Side-chain swaps in a minibinder against an N-acetyltransferase domain

The target was an N-acetyltransferase domain-containing protein from unclassified Candidatus Bathyarchaeota.

Target sequence: MIVTKKRVNSQILYTILEIGSNETIGKATVTENHHTVRIHTIYIKPEFRGRGYGEKLMKIILEDFGDRPIFLSTHYGGVRFFRKYGFKPEVERSSNYSTLIGMVREP

Starting binder sequence: MNNEKLLEVLSYNINYASAAIEVANVDMSDTEKKLEKVVKKYEELSSQENPDYEELKDLLYEMHKVGEEVQKKTGDPQGSMIQEFINEL

The predicted pose of the binder on its target:
């Protein structure tokens, strides 16, 4: 598989492709500013999930921006995934009201 | 739920749906047009200092319809996560 990167202003667009077919496996969207980085989405097509592609995208993002604080918001089911890469909830939630959980990874 | 939280939920689901539509193996052109309308309204409301709560709520319902369409066409169970937020309104 191949990962391509494209910068559009402050956005970095990551794309994972299959080598032979050039079929798009997934994408990630990241915004970089002076002090921080935000991951807006990491999306893997349903048929390609559970094969480590999300991990590969995350590791590449960490290679590019792991020297800065990285922020994201995720649904509850994604928290375990991001914890593996050093992300921690910004505030411990005692409420079940919101499904979006803000997380931060310190460098 | 307040305006900031509604805007955050809208942004998350717009980004998710946009990614899903872009990489889908099926024709998503009709769904993409509906998403474009949601994005335009989102940009209008998010640029306001204190956007109208009822307009944000209406937009969340429209985004929910887009999410359901994405789920249906791609088979992605996460494409309708907005229903959880709407149930809280």
């Amino acid at each position: 598989m191949i990962v391509t990167k494209k910068r559009v202003n402050s956005q970095i667009l990551y794309t994972i492709l299959e080598i032979g077919s050039n079929e798009t496996i997934g994408k990630a969207t990241v915004t970089e500013n002076h002090h921080t980085v935000r991951i807006h989405t990491i999306y893997i097509k349903p048929e390609f999930r559970g094969r480590g592609y999300g991990e590969k995208l995350m590791k590449i993002i960490l290679e590019d921006f792991g020297d800065r604080p990285i922020f994201l918001s995720t649904h509850y089911g994604g928290v375990r995934f991001f914890r593996k890469y050093g992300f921690k909830p910004e505030v411990e939630r005692s409420s079940n009201y919101s499904t979006l959980i803000g997380m931060v990874r310190e460098p | 739920m307040n305006n900031e939280k509604l805007l955050e939920v809208l942004s998350y689901n717009i980004n998710y749906a946009s990614a899903a539509i872009e990489v889908a193996n099926v024709d998503m052109s009709d769904t993409e047009k509906k998403l474009e309308k949601v994005v335009k309204k989102y940009e209008e409301l998010s640029s306001q200092e204190n956007p109208d709560y009822e307009e944000l709520k209406d937009l969340l319902y429209e985004m929910h319809k887009v999410g359901e369409e994405v789920q249906k066409k791609t088979g992605d169970p996460q494409g309708s996560m907005i229903q959880e937020f709407i149930n809280e309104l």

Every structure and every change in binding described here was predicted by computation, and none was measured.

As a variant of the starting design, which served as the first parent, Y12I was predicted to be a weaker binder. Y12, in the binder's first helix, had rested against L100 on a target strand. With isoleucine there, the complex could not be modelled with confidence. Isoleucine is hydrophobic too, but it is shorter and branches near the backbone, so it may have been a poor substitute for the flat ring.

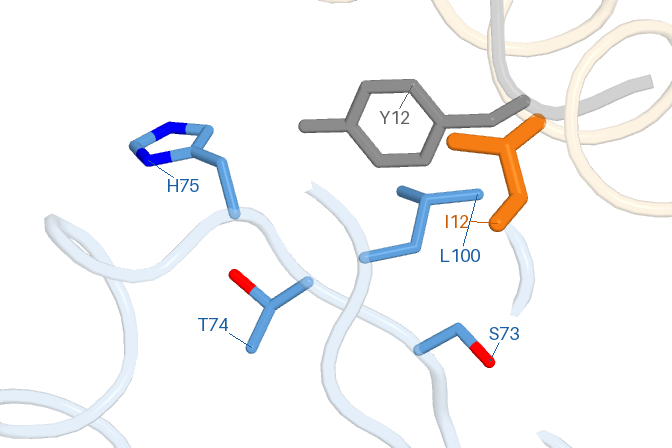
Y12I beside target S73, T74, H75 and L100, with the old side chain in gray, the new one in orange and target residues in blue. Only one of the repeated predictions is pictured each time, with dashes for its possible hydrogen bonds; the text counts only contacts that most of the models share.

Carrying A20F, the binder was expected to bind more weakly than the parent. A20, further along the first helix, had lain against target Y43, and the variant had no reliable placement on the target. An alanine in contact with a ring implies a close approach, which probably left little room for phenylalanine.

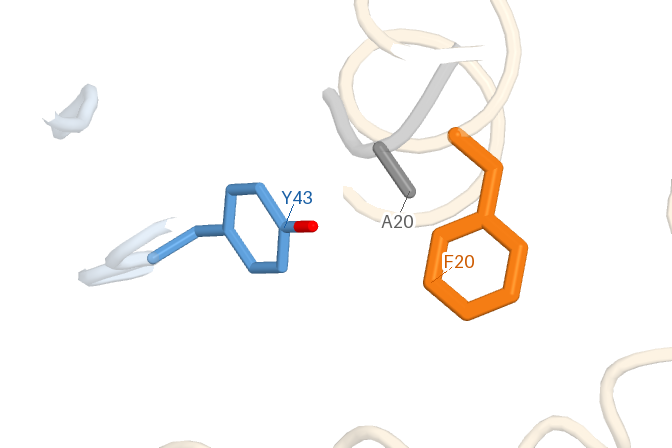
A20F beside target Y43.

The A20S variant's predicted binding underperformed the parent's. Here too, the contact with target Y43 gave way to an uncertain binding arrangement. Serine is only slightly larger than alanine, but its hydroxyl is costly to bury without a partner. Together, the swaps at position 20 suggested a need for something both small and nonpolar.

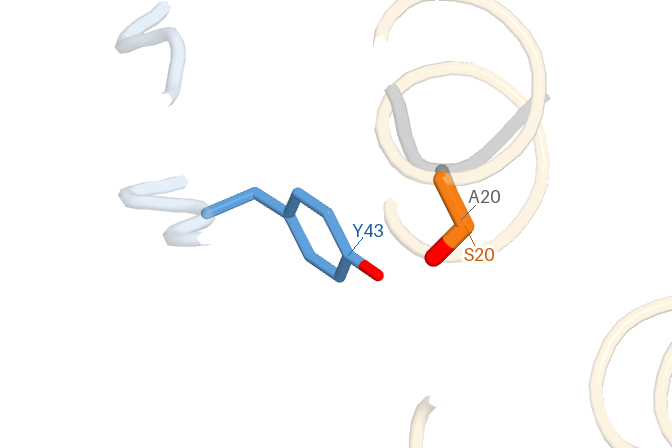
A20S beside target Y43, with the variant overlaid on the parent's pose.

Next to the parent, the Y12F variant was computed to bind about equally well. Phenylalanine kept the contact with target L100 and also reached S73, while binder F85, in the fourth helix, came to rest on L100. Read alongside Y12I, this suggested that the ring mattered more than its hydroxyl in this parent. The added contacts brought no clear advantage, and tyrosine stayed.

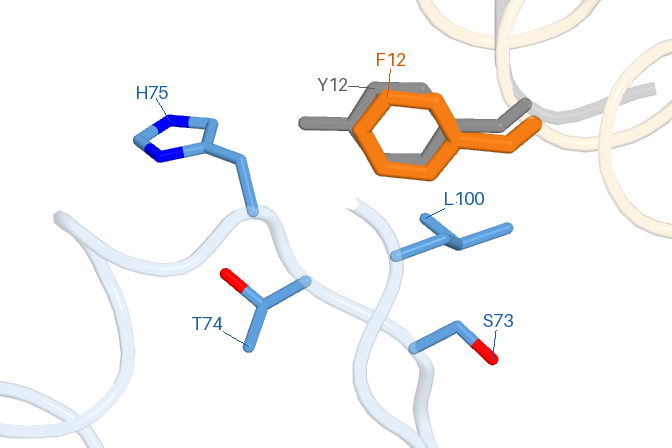
Y12F beside target S73, T74, H75 and L100.

The binder was changed by V23Q, and predicted binding was impaired. V23, at the end of the first helix, had nestled among target T24, K27, Y43 and K45, with its backbone hydrogen-bonded to K45. The glutamine variant could not be placed with confidence. Lysine stems and tyrosine rings offer nonpolar surface, which plausibly suited compact valine better than a longer, polar side chain.

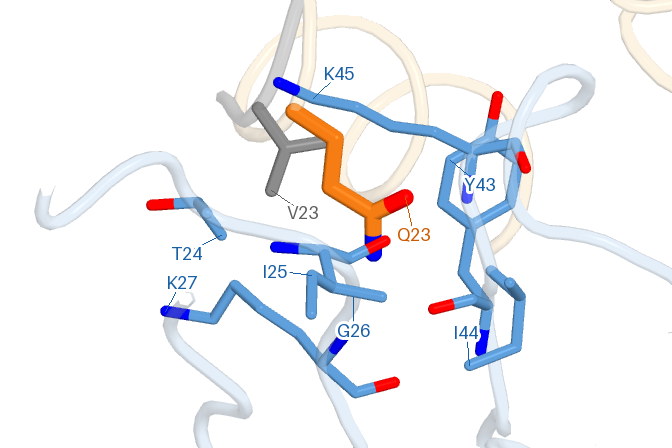
V23Q beside target T24, K27, Y43 and K45, with the variant overlaid on the parent's pose.

As a variant of the same parent, V23F was modelled as a weaker binder. No trustworthy arrangement replaced valine's fit among target T24, K27, Y43 and K45. Phenylalanine is nonpolar, so polarity alone could not account for both results at this position. Both replacements were larger than valine, which pointed to limited space.

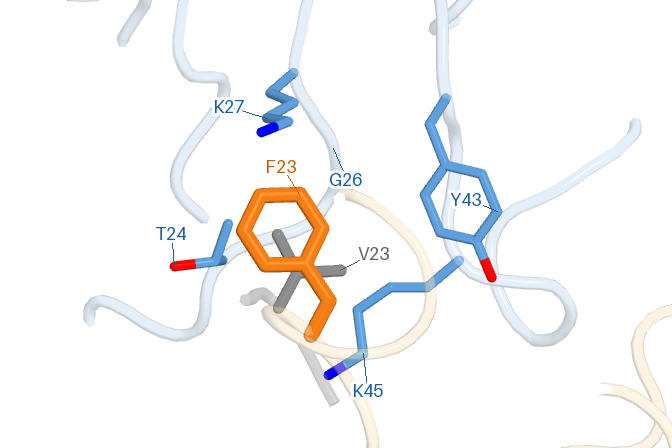
V23F beside target T24, K27, Y43 and K45.

Carrying N13L, the binder was predicted to be far stronger than the parent. Neither asparagine nor leucine at this first-helix position touched the target consistently. The gains appeared elsewhere: binder Y12 met target T74, binder D76 leaned on target Y43, and binder E84 formed a hydrogen bond to target H75. Leucine favors helices more than asparagine does and may have steadied the binder's fold, although the contacts did not establish a cause. This variant became the parent.

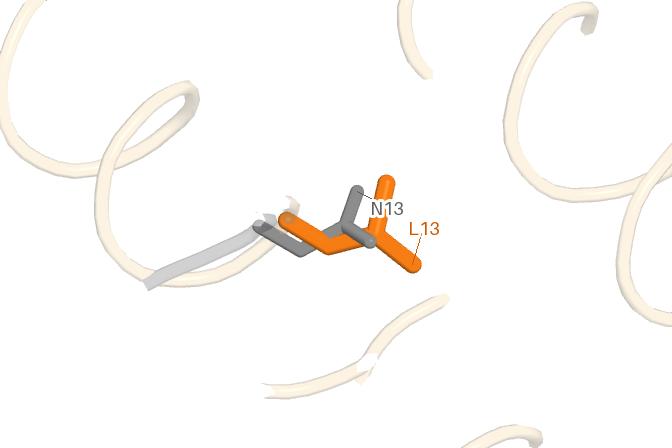
N13L, with no target residue near enough to be drawn.

The V9S variant's computed binding fell far short of the new parent's. V9, in the first helix, had pressed against target L100, and with serine the binder's position became uncertain. A small polar side chain probably could not cover the leucine as valine's methyl groups had.

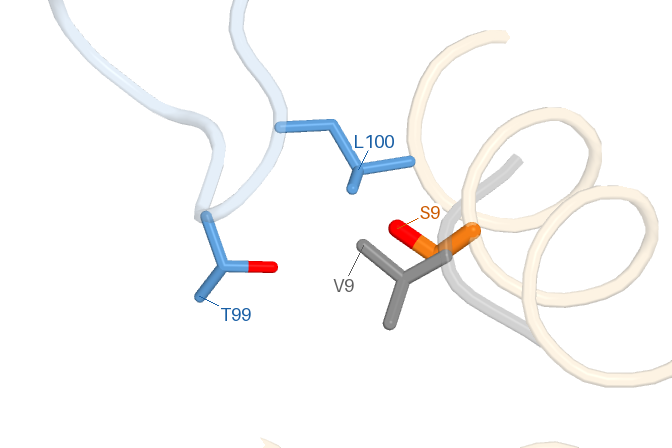
V9S beside target T99 and L100.

Next to the parent, the E88Q variant was predicted to bind far worse. E88, near the end of the fourth helix, had lain against target loop residues S98 and T99, hydrogen-bonding to both and to the backbone of T99. Glutamine kept only a contact with S98, and binder Y12 also lost touch with target S73 and T74. The two side chains are nearly the same size, so the likely difference was the charged carboxylate, a strong acceptor for hydroxyl and backbone NH groups.

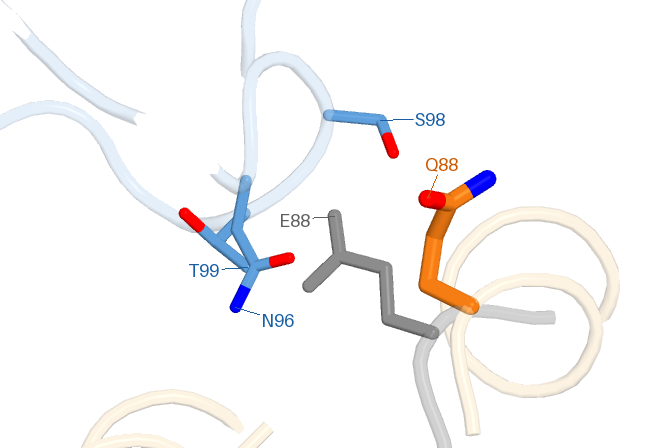
E88Q beside target N96, S98 and T99.

The binder was changed by Y12N, and a large impairment of binding was predicted. In this parent, Y12 stretched across target S73, T74, H75 and L100 and made a hydrogen bond to the backbone of H75. The asparagine variant yielded no dependable model of the complex. Asparagine can form hydrogen bonds, but it presumably lacked the reach and broad face needed to cover this strand surface.

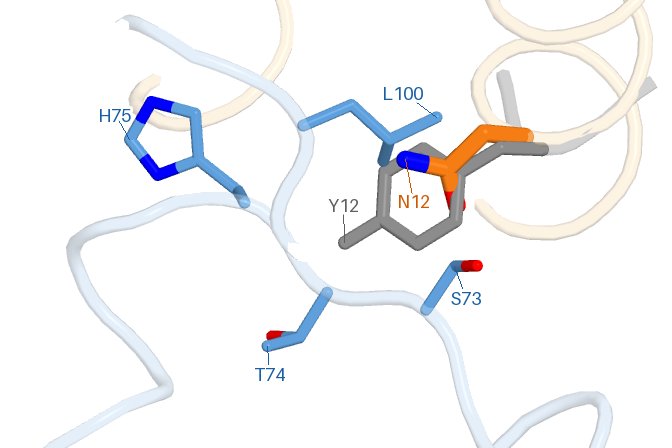
Y12N beside target S73, T74, H75 and L100, with the variant overlaid on the parent's pose.

As a variant of the parent, N25I was expected to be a far weaker binder. N25, in the loop after the binder's first helix, had hydrogen-bonded to target E23 and K45. With isoleucine, the binding arrangement was left in doubt. An amide can donate to glutamate and accept from lysine, whereas isoleucine's side chain can do neither, which probably made it a poor neighbor for these charges.

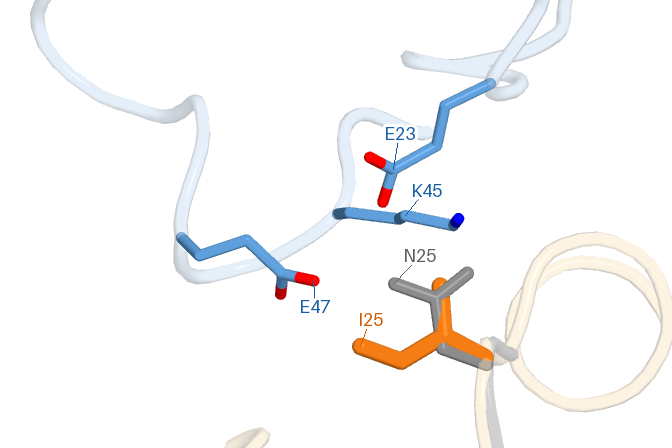
N25I beside target E23, K45 and E47, with the variant overlaid on the parent's pose.

Carrying Y12T, the binder was computed to be weaker than the parent. Threonine still touched target L100, but the contacts with S73, T74 and H75 disappeared, along with the hydrogen bond to the H75 backbone. Of the replacements at position 12, only phenylalanine had held its own, supporting the inference that this site called for an aromatic ring.

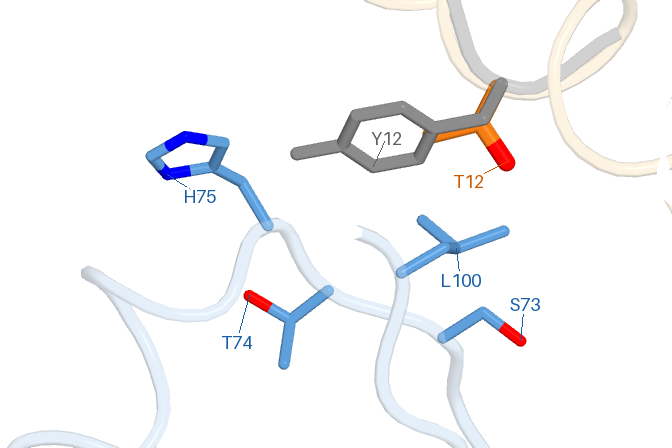
Y12T beside target S73, T74, H75 and L100.

The Y16T variant's predicted binding outperformed the parent's. Y16, in the middle of the first helix, had rested on target Y43, whereas threonine only grazed T41 and Y43. The contacts did not explain the gain, though removing a bulky ring may have let the helix settle more comfortably against the strand. The swap was carried forward with N13L in the new parent.

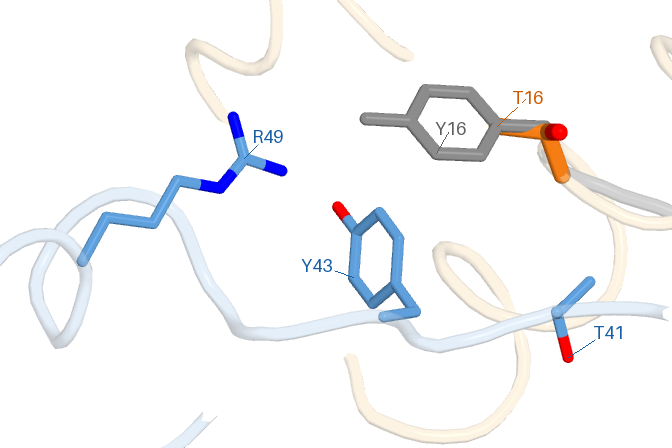
Y16T beside target T41, Y43 and R49.

Next to that parent, the E8T variant was modelled as binding worse. E8, in the first helix, had hydrogen-bonded to target S73 and lain along L100, while threonine merely brushed them. Binder K5 also lost its hydrogen bond to the L100 backbone, and binder D76 its contact with target P46. Threonine was probably too short to do both of glutamate's jobs, with a stem against the leucine and a tip at the serine.

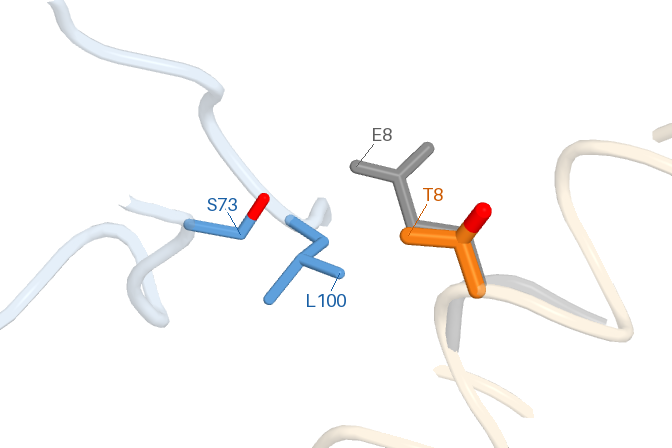
E8T beside target S73 and L100.

The binder was changed by E88P, and predicted binding was severely impaired. Glutamate had gripped target S98 and T99, with hydrogen bonds to the T99 side chain and backbone, but the proline variant had no convincing placement. Proline might have distorted the end of the helix. However, the much gentler E88Q had also fared far worse, so loss of the carboxylate was the simplest shared explanation.

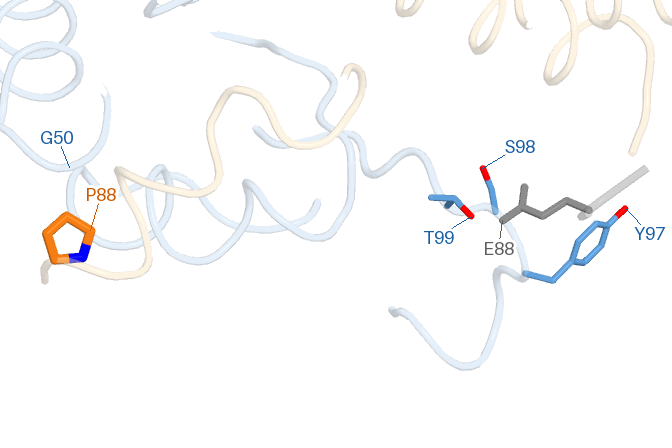
E88P beside target Y97, S98 and T99, with the variant overlaid on the parent's pose.

As a variant of the parent, Q78L was predicted to be about as effective a binder. Q78, in the fourth helix, had only skimmed target Y43. Leucine made no lasting contact with the target, although binder T16 now sat against Y43. Position 78 seemed too peripheral for added hydrophobicity to help, and glutamine was retained.

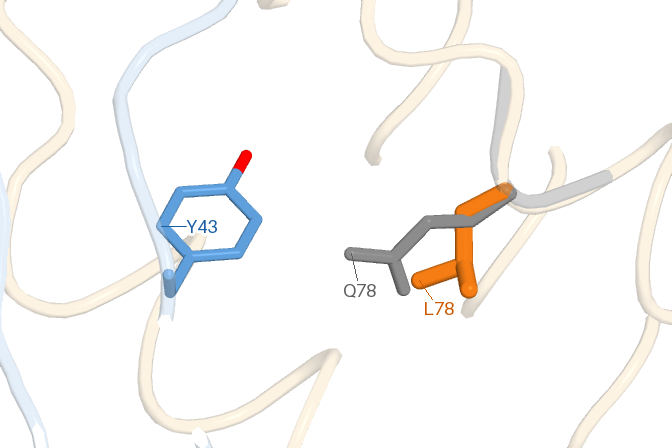
Q78L beside target Y43.

Carrying F85M, the binder was expected to be far weaker than the parent. F85, in the fourth helix, had fitted against target H75, T99 and L100, and with methionine the complex could not be modelled reliably. Methionine is hydrophobic but slim and flexible, and it probably could not fill this space as a rigid ring did.

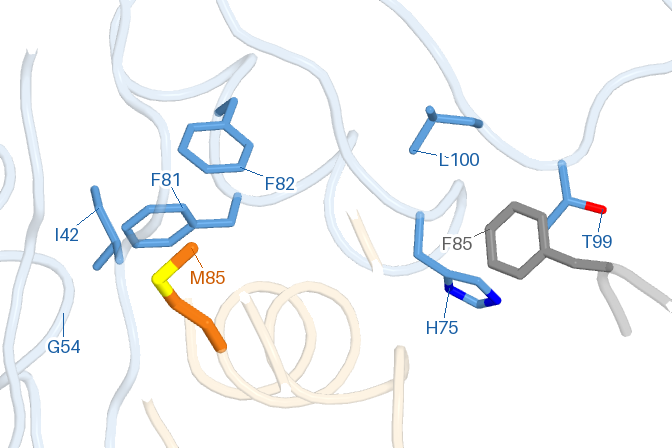
F85M beside target H75, T99 and L100, with the variant overlaid on the parent's pose.

The best design overall carried N13L and Y16T. It was predicted to bind far better than the starting design, and its interface was modelled with confidence.

Final binder sequence: MNNEKLLEVLSYLINTASAAIEVANVDMSDTEKKLEKVVKKYEELSSQENPDYEELKDLLYEMHKVGEEVQKKTGDPQGSMIQEFINEL

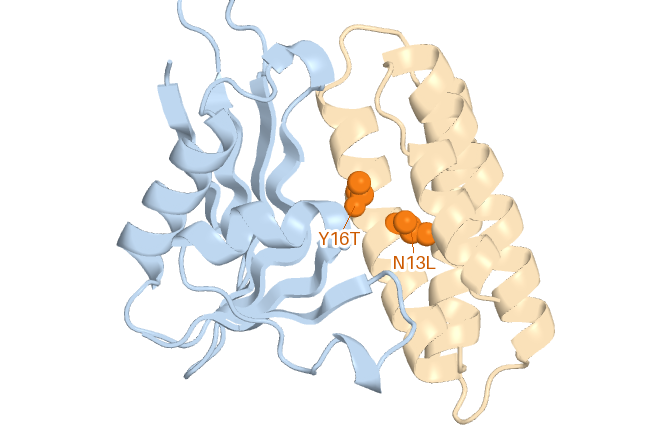
The whole final complex, with the target in pale blue, the binder in pale orange and the side chains that differ from the start as orange spheres.

For this target, the predictions favored a binder that covered two patches. Around target S73 to H75 and S98 to L100, they favored aromatic rings at binder positions 12 and 85, nonpolar valine at 9, and glutamates at 8 and 88 to accept hydrogen bonds. Around target K27, Y43 and K45, they favored small nonpolar side chains, alanine at binder position 20 and valine at 23, with an amide at 25 to bridge target E23 and K45. Salt bridges from binder E22 to target K27 and from binder D76 to target R49 also featured in the model, but were never tested by a swap.

The predictions further preferred leucine at binder position 13 and threonine at 16, although neither gain came from more direct contact at the swapped residue. They argued against adding bulk or polarity at 20 and 23, making 9 polar or 25 hydrophobic, giving up the rings at 12 and 85, and removing the carboxylates at 8 and 88.